The target was a MazF family transcriptional regulator from bacteria. Its binding site combined an exposed β-strand, a polar loop and hydrophobic patches on the neighboring strands and helices.

Target sequence: MRRGEVYRTRERVSERGGKPGFYVVVSRTFVAEHEDVSTVVCAPVYGEVLGLTTEVVLGPEDGLPRTSAIRCDFLTLMFKTKLTHFVSTLSATKLAQLNRALAHALELPLGPGSIAPFR

Starting sequence of the 94-residue minibinder: GLRRFDFTLADGTPVEIVARMRREKRKDKKTGKPEYVYTVQTENGGSLVAPAAVRSDEELEAIYKDARKILALPADDSTVVVEHLAYAVFLPDE

Predicted starting complex, target first:
């Protein structure tokens, strides 16, 4: 399990705005891989695209059946055991969009020197 | 109530996040069992953390254990701030 991986959950979780079946790992890879850490921070993927700056548009190129959006204003703490099916890994481009959307959701600074390139 | 979170990024930039934590009891429609949903809203109304459900004391204890490990790490990057906030809301205010 690594940051930027997309997973499908078998057990759907009730969230504000519906029950998403896909999640993107947001936690750092060493947290996601850590055998003594049972949880991971995720952003849900919803089938509707609202056009928000806190969204990242995904589609079939990301392993999704339809055009969808990561909702970075609706972060979720998930038990790793609930992320049962690996779907895909976000491209470098989509991962950069994820970093921007997360910063927008928290109103964090996005200056060139404030966030190291994720790659 | 309101909680304040302070971080200092690696370049010395201070970050303050003010958020309201709420815990709601609800009924799982499939099982009929009670569950607790935690939400954190920033001043702009965004939601930071909404776990699907905490369905047992064992799950809550596991979250506390993880939170203590994560919050012991430095939070000097904007990406890491997201991670720290997602865990910090589960620990009691100190």
């Amino acid at each position: 399990m690594r940051r930027g991986e997309v997973y499908r959950t078998r057990e759907r979780v009730s969230e504000r705005g519906g029950k998403p079946g896909f999640y993107v790992v947001v936690s750092r890879t060493f947290v996601a891989e850590h055998e003594d850490v049972s949880t991971v921070v995720c952003a849900p993927v919803y089938g509707e695209v609202l056009g928000l700056t806190t969204e990242v548009v995904l589609g079939p190129e990301d392993g999704l059946p339809r055009t969808s959006a990561i909702r970075c204003d609706f972060l979720t703490l998930m038990f790793k055991t609930k992320l049962t099916h690996f779907v895909s890994t976000l491209s470098a481009t989509k991962l950069a969009q994820l970093n921007r959307a997360l910063a927008h959701a928290l109103e964090l600074p996005l200056g060139p020197g404030s966030i190291a390139p994720f790659r | 109530g309101l909680r304040r979170f302070d971080f200092t990024l690696a370049d010395g930039t201070p970050v303050e996040i003010v958020a309201r934590m709420r815990r709601e009891k609800r009924k799982d429609k499939k099982t009929g069992k009670p569950e607790y949903v935690y939400t954190v809203q920033t001043e702009n109304g965004g939601s930071l953390v909404a776990p699907a459900a905490v369905r047992s004391d064992e799950e809550l204890e596991a979250i506390y254990k993880d939170a203590r490990k994560i919050l012991a790490l430095p939070a000097d990057d904007s990406t890491v701030v997201v991670e720290h906030l997602a865990y910090a809301v589960f620990l009691p205010d100190e």

All structures and binding effects described here were computational predictions, with no experimental measurements behind them.

In the starting model, the binder's fourth strand ran alongside target D73 to L75. Its first helix lay across target F79 and the loop around V37, while its second helix reached target R28, V41 and L106. Each mutant was compared with the parent sequence, meaning the best design up to that point.

## Mutant 1: L48R

L48R, in the binder's fourth strand, was predicted to be harmless. The leucine had touched target L106 and formed a backbone hydrogen bond with L75. Arginine instead rested against target F74 and paired with the backbone of D73. Strand pairing uses main-chain atoms, which may explain why such a different side chain was tolerated. The parent sequence stayed unchanged.

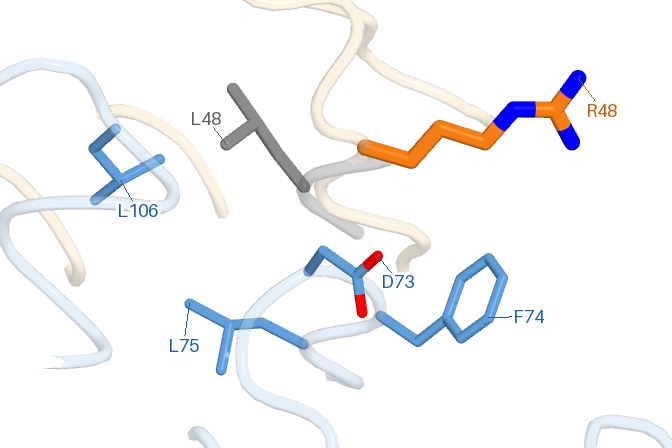
L48R is shown with the old side chain in gray, the new one in orange, and target D73, F74, L75 and L106 in blue. Dashes in these pictures mark polar contacts in a single prediction; some don't hold up in repeat predictions, and the text doesn't count them.

## Mutant 2: A62K/D66M

Predicted affinity decreased sharply with A62K/D66M, both in the first helix. Binder D66 had hydrogen-bonded to the backbones and side chains of target S38 and T39, whereas methionine kept only the contact with V37. Lysine also gave up alanine's contact with target F79. Either loss could have contributed, and the pair was dropped.

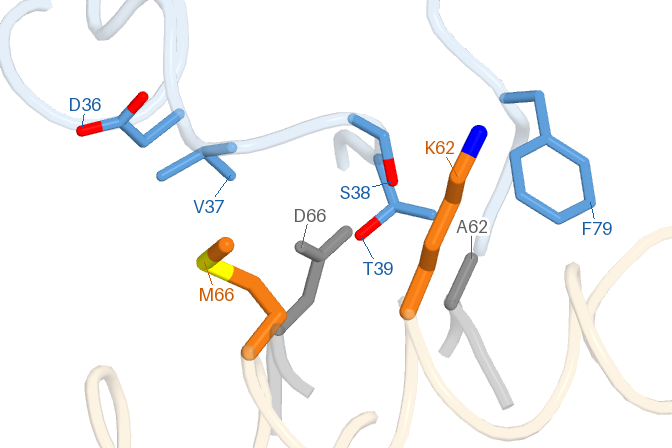
A62K and D66M are shown with target D36 to T39 and F79.

## Mutant 3: D66L

D66L alone was predicted to be very harmful. The binder could not be placed reliably, so its new contacts were unknown. Leucine resembles aspartate in shape, but its side chain cannot form hydrogen bonds, suggesting that target S38 and T39 needed a polar partner.

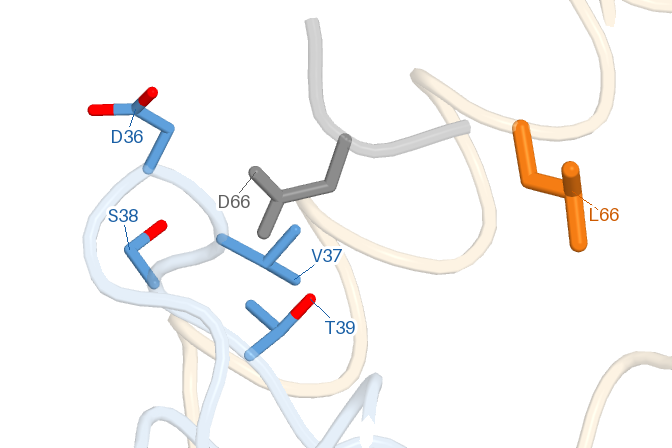
D66L is overlaid on the parent's pose, beside target D36 to T39.

## Mutant 4: V49P

The fourth-strand substitution V49P left predicted affinity about the same and was not kept. Valine had only grazed target L75 and L77, while proline settled against F74 and L75. The closer contact brought no evident advantage.

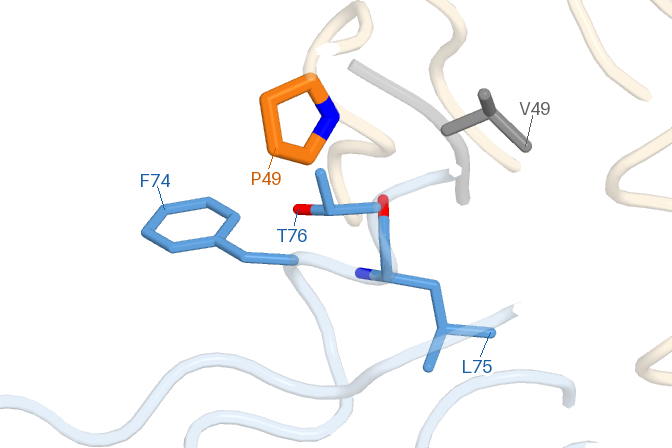
V49P appears near target F74, L75 and T76, with the parent overlaid on the mutant's pose.

## Mutant 5: T13I/D66Q

T13I/D66Q was predicted to diminish binding greatly, and no dependable model of the complex emerged. Binder T13, in the second strand, had been at the fringe of the interface near target P109. Glutamine at 66 may have been too long to reproduce aspartate's hydrogen bonds with target S38 and T39, although neither substitution was tested alone.

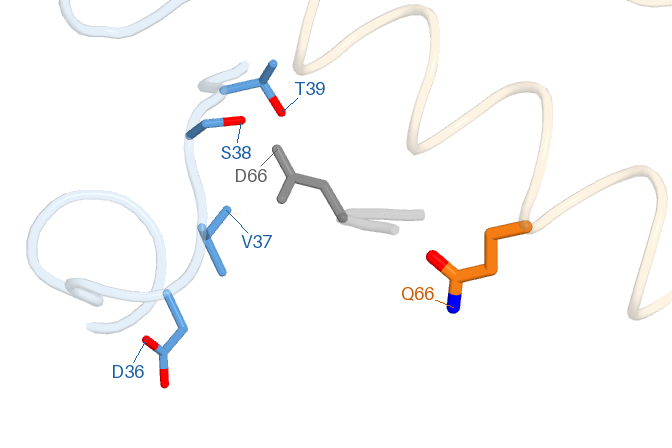
D66Q is superimposed on the parent's pose, next to target D36 to T39.

## Mutant 6: D66N

D66N was predicted to be harmless. Asparagine preserved the contact with target V37 and hydrogen bonds to S38 and T39, losing the bond to the T39 backbone. Together with the other substitutions here, this suggested that a short, hydrogen-bonding side chain mattered more than negative charge. The parent sequence retained aspartate.

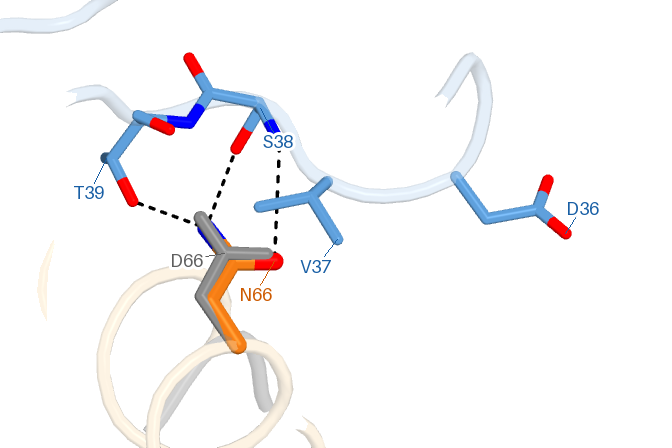
D66N is shown with target D36, V37, S38 and T39.

## Mutant 7: S78L

Predicted binding held steady with S78L, in the second helix. Serine had touched target L108, and leucine additionally reached N99, L102, A103 and I115. However, binder V82 lost its contacts with target L102 and L106, so one patch of packing may simply have replaced another. The substitution was not carried forward.

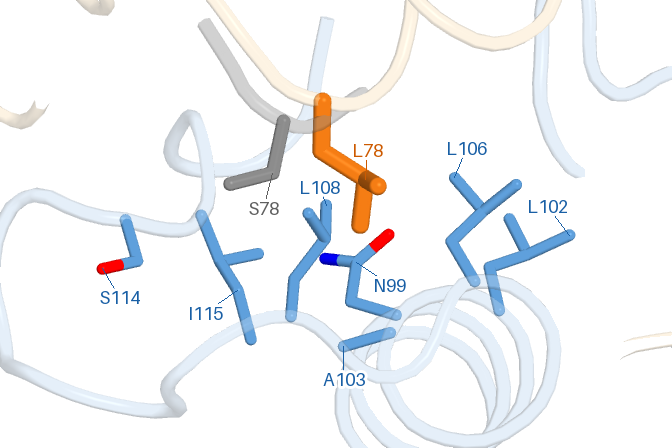
S78L is shown among target N99, L102, A103, L108 and I115.

## Mutant 8: P51F

P51F, in the fourth strand, was predicted to boost binding. Proline had made only glancing contact with target T76 and L77. Phenylalanine lay against target V13, S14 and E15, and its backbone hydrogen-bonded with L75 and L77. Binder V49 also gained a backbone bond to target D73.

Proline lacks the amide hydrogen that a strand donates to its neighbor, so replacing it plausibly allowed more complete pairing. P51F entered the parent sequence.

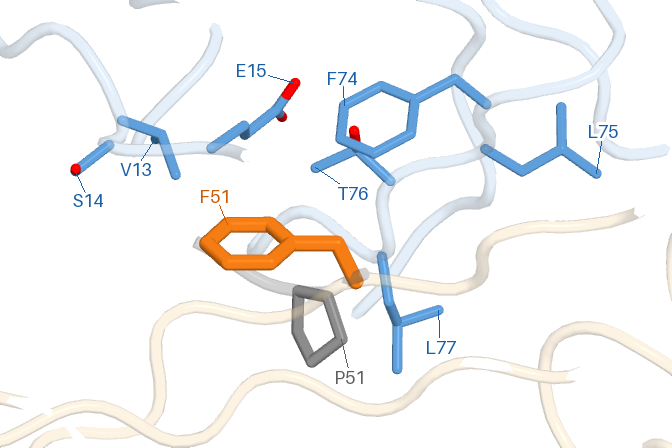
P51F is shown with target V13 to E15 and F74 to L77.

## Mutant 9: F51S/R55E

F51S/R55E was predicted to be neutral and was not adopted. Serine lost the ring's contacts but kept the backbone bonds to target L75 and L77, adding a hydrogen bond to T76. In the following loop, binder residue 55 exchanged a salt bridge with target E11 for one with K82. This fit the idea that backbone pairing mattered most at 51, though the substitutions could have offset each other.

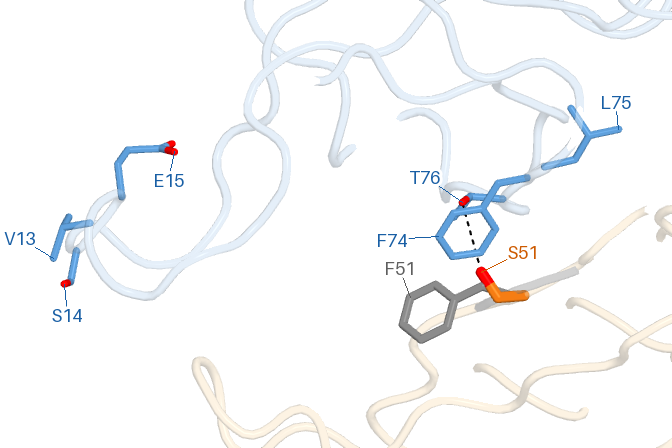
F51S is shown with target V13 to E15 and F74 to T76.

## Mutant 10: Y87R

Y87R, in the second helix, made little difference to predicted affinity. Like tyrosine, arginine hydrogen-bonded with target T39 and touched L77, although the contact with V41 disappeared. A long side chain with a polar tip apparently served in either form. Tyrosine stayed.

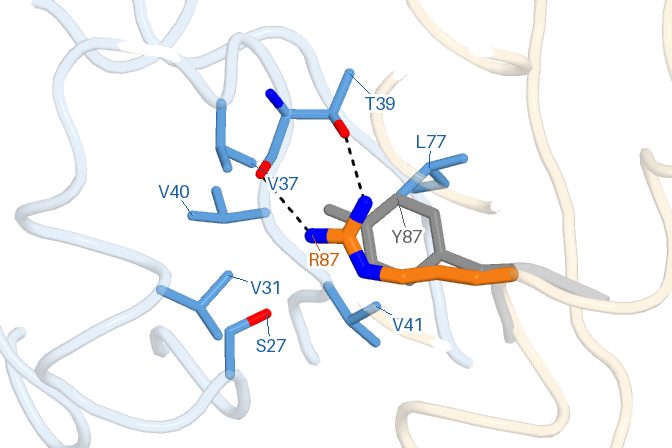
Y87R is shown with nearby target residues, including T39, V41 and L77.

## Mutant 11: V49D

V49D was predicted to be harmless. Aspartate retained valine's backbone bonds to target D73 and L75 and its contact with F74, while adding a salt bridge to R16. The cost of stripping water from charged groups may have cancelled the benefit of pairing them. The parent sequence kept valine.

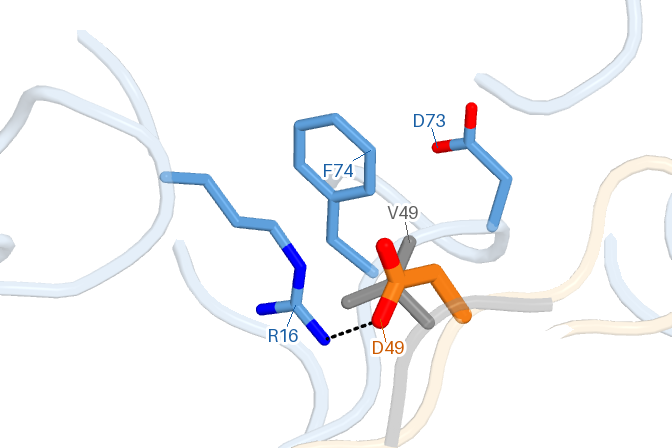
V49D is shown beside target R16, D73 and F74.

## Mutant 12: A86K

Predicted affinity decreased with A86K, in the second helix. Alanine had rested against target V41, and lysine extended to T76 and L77 as well. Despite that wider reach, a long, charged side chain probably suited this largely hydrophobic surface poorly. The mutant was set aside.

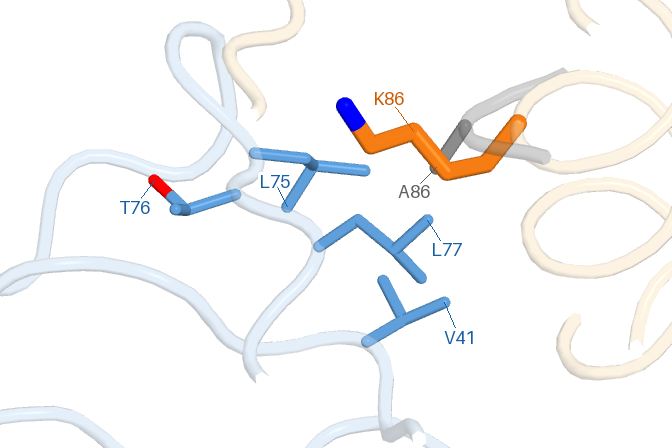
A86K is shown with target V41, L75, T76 and L77.

## Mutant 13: V80S

V80S, also in the second helix, was predicted to be helpful. Both valine and serine contacted target R28, so the local contacts offered no clear explanation. Elsewhere, binder V15, S78 and T79 gained contacts with target L108, A103 and R28, respectively, while binder V82 and A86 lost some packing. The smaller, polar residue may have let the helix settle differently. V80S joined P51F in the parent sequence.

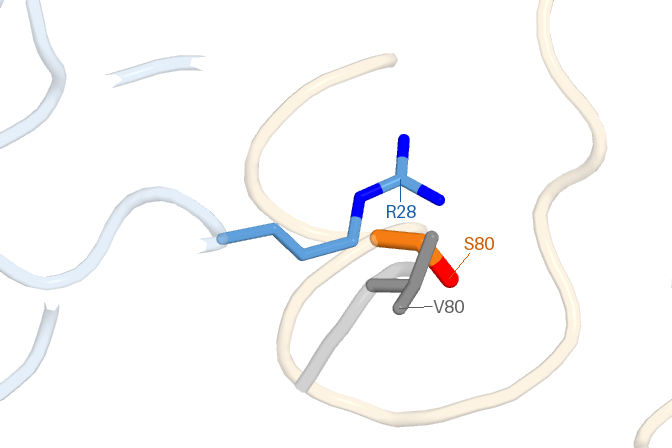
V80S is shown next to target R28.

## Mutant 14: L85P

L85P was predicted to diminish binding and was discarded. Leucine had only brushed target L106, and proline made no consistent contact. Yet binder S78, T79 and V82 lost interactions with target A103, R3 and L106, respectively. Proline interrupts helical hydrogen bonding, so it likely disturbed the second helix that carried them.

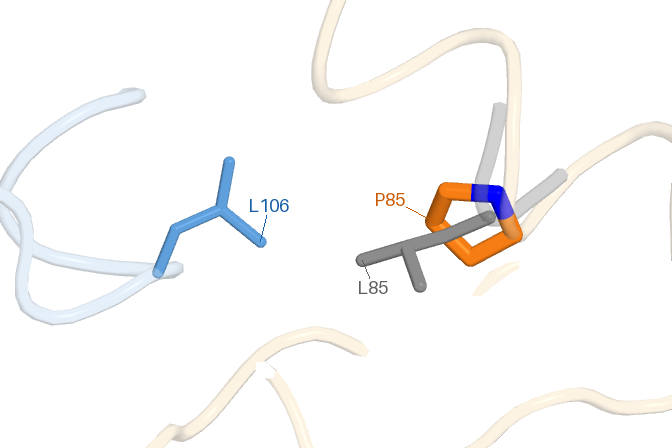
L85P is shown near target L106.

## Mutant 15: V49H

With V49H, predicted affinity was essentially unchanged. Histidine lost valine's contact with target F74 but maintained the backbone bonds to D73 and L75. Side-chain identity again seemed to matter little here, and valine remained.

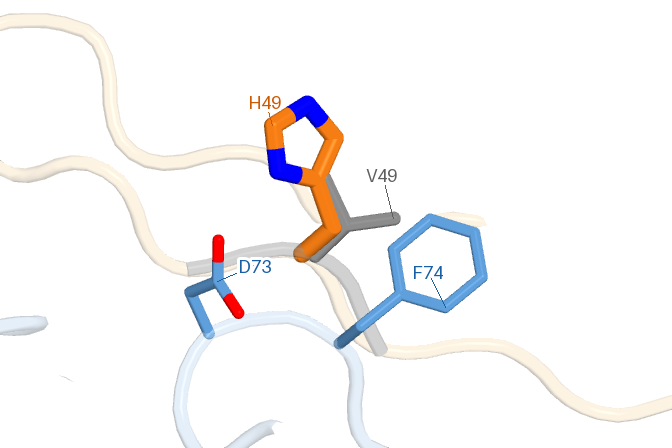
V49H is shown beside target D73 and F74.

## Mutant 16: T42W

T42W, in the third strand, was predicted to be harmful. Threonine had scarcely reached target A105 and L106, whereas tryptophan leaned on L106. Meanwhile, binder S80 lost contact with target R28, and binder A86 regained target V41. The bulky ring may have nudged the second helix into a less favorable position. It was not kept.

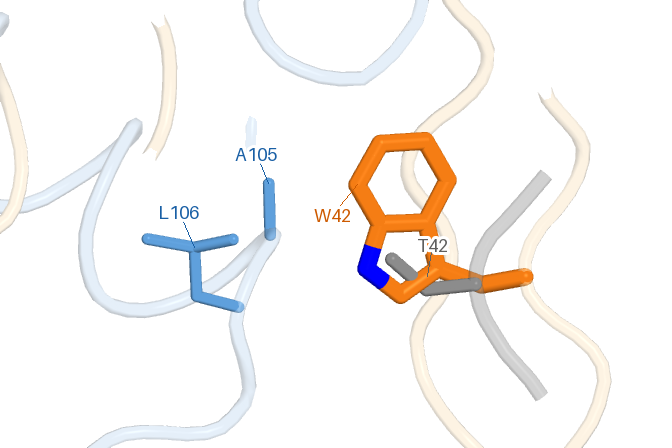
T42W is shown with target A105 and L106.

## Mutant 17: S78P

S78P was predicted to be neutral, leaving the parent sequence as it was. Proline traded serine's contact with target A103 for contacts with L108, I115 and F118. Binder position 78 lay near the start of its helix, where proline is generally easier to accommodate, which could explain the contrast with L85P.

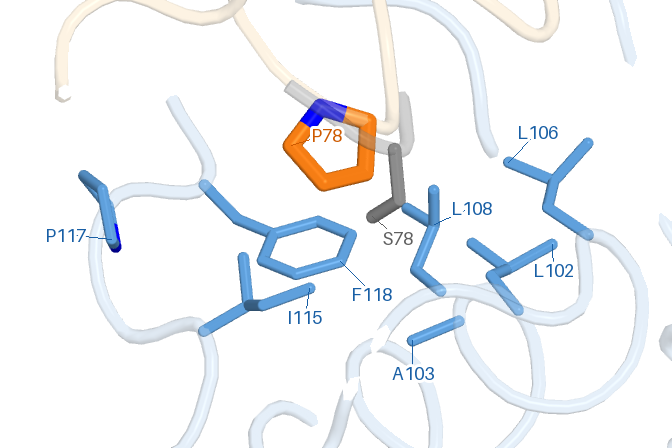
S78P is shown with target residues including A103, L108, I115 and F118.

## Mutant 18: V15L/E59L

V15L/E59L lowered predicted affinity and was dropped. In the second strand, binder residue 15 loosened its contact with target L108. In the first helix, leucine at 59 kept target F79 and added M78. The whole binder shifted, with L48 losing its backbone bond to target A105 and A52 losing contact with target L77. That movement may have outweighed the new packing, but neither substitution could be blamed individually.

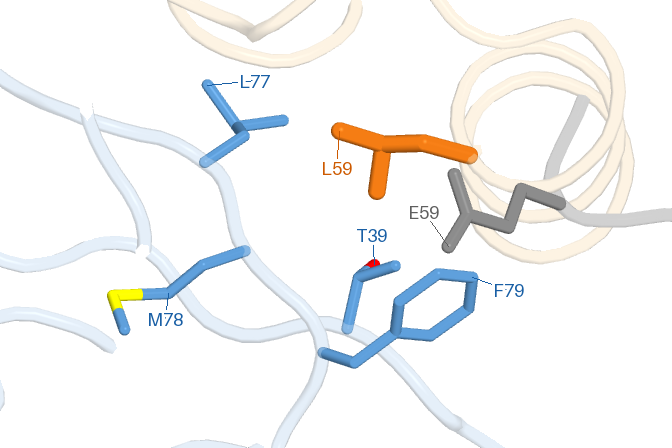
E59L is shown with target T39, L77, M78 and F79.

## Mutant 19: G45I/S78A

Predicted affinity increased with G45I/S78A. Glycine at 45, in a binder loop, had hardly met target E107. Isoleucine nestled against both L106 and E107, and the backbone of binder G46 gained a hydrogen bond to target E107. Alanine at 78 exchanged serine's contact with target A103 for faint contacts around it. The loop offered the more obvious explanation, but the substitutions were not tested separately. Both were carried forward.

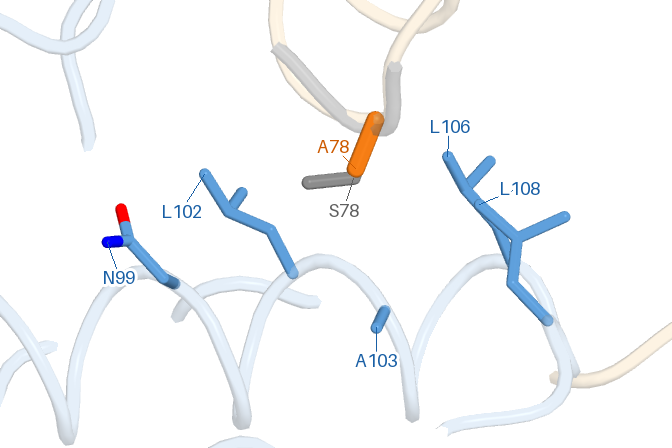
S78A is shown with target N99, L102, A103, L106 and L108.

## What the target asked of a binder

The best design overall was G45I/P51F/S78A/V80S. Its predicted binding was far better than that of the starting sequence, and its interface was modelled with confidence.

Final sequence: GLRRFDFTLADGTPVEIVARMRREKRKDKKTGKPEYVYTVQTENIGSLVAFAAVRSDEELEAIYKDARKILALPADDATSVVEHLAYAVFLPDE

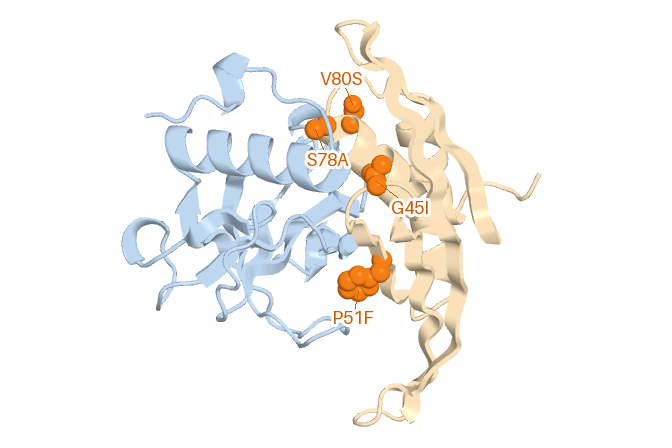
The final complex is shown with the target in pale blue, the binder in pale orange and the side chains that differ from the start as orange spheres.

The predictions favored a binder strand paired with target D73, L75 and L77 through the backbones of positions 49 and 51. Position 49 accepted varied side chains, while 51 appeared to need a residue able to donate a backbone hydrogen bond. At binder position 66, they favored a short polar side chain, aspartate or asparagine, facing target S38 and T39. Every mutant with a longer or nonpolar residue there fared far worse.

Around these anchors, the best model placed hydrophobic binder residues I45, L48, V81 and V82 against target L106, A62 and I63 against target F79, and F90 against target L77. Binder E83 formed a salt bridge with target R28, beside which serine was preferred to valine at binder position 80. Either tyrosine or arginine at 87 could hydrogen-bond with target T39.

The predictions argued against lysine at binder position 86, proline within the helix at 85 and tryptophan at 42. Extra contacts alone often brought no predicted gain, so the safer course was to preserve the strand pairing, the hydrogen bonds to the target loop and the seating of the helices.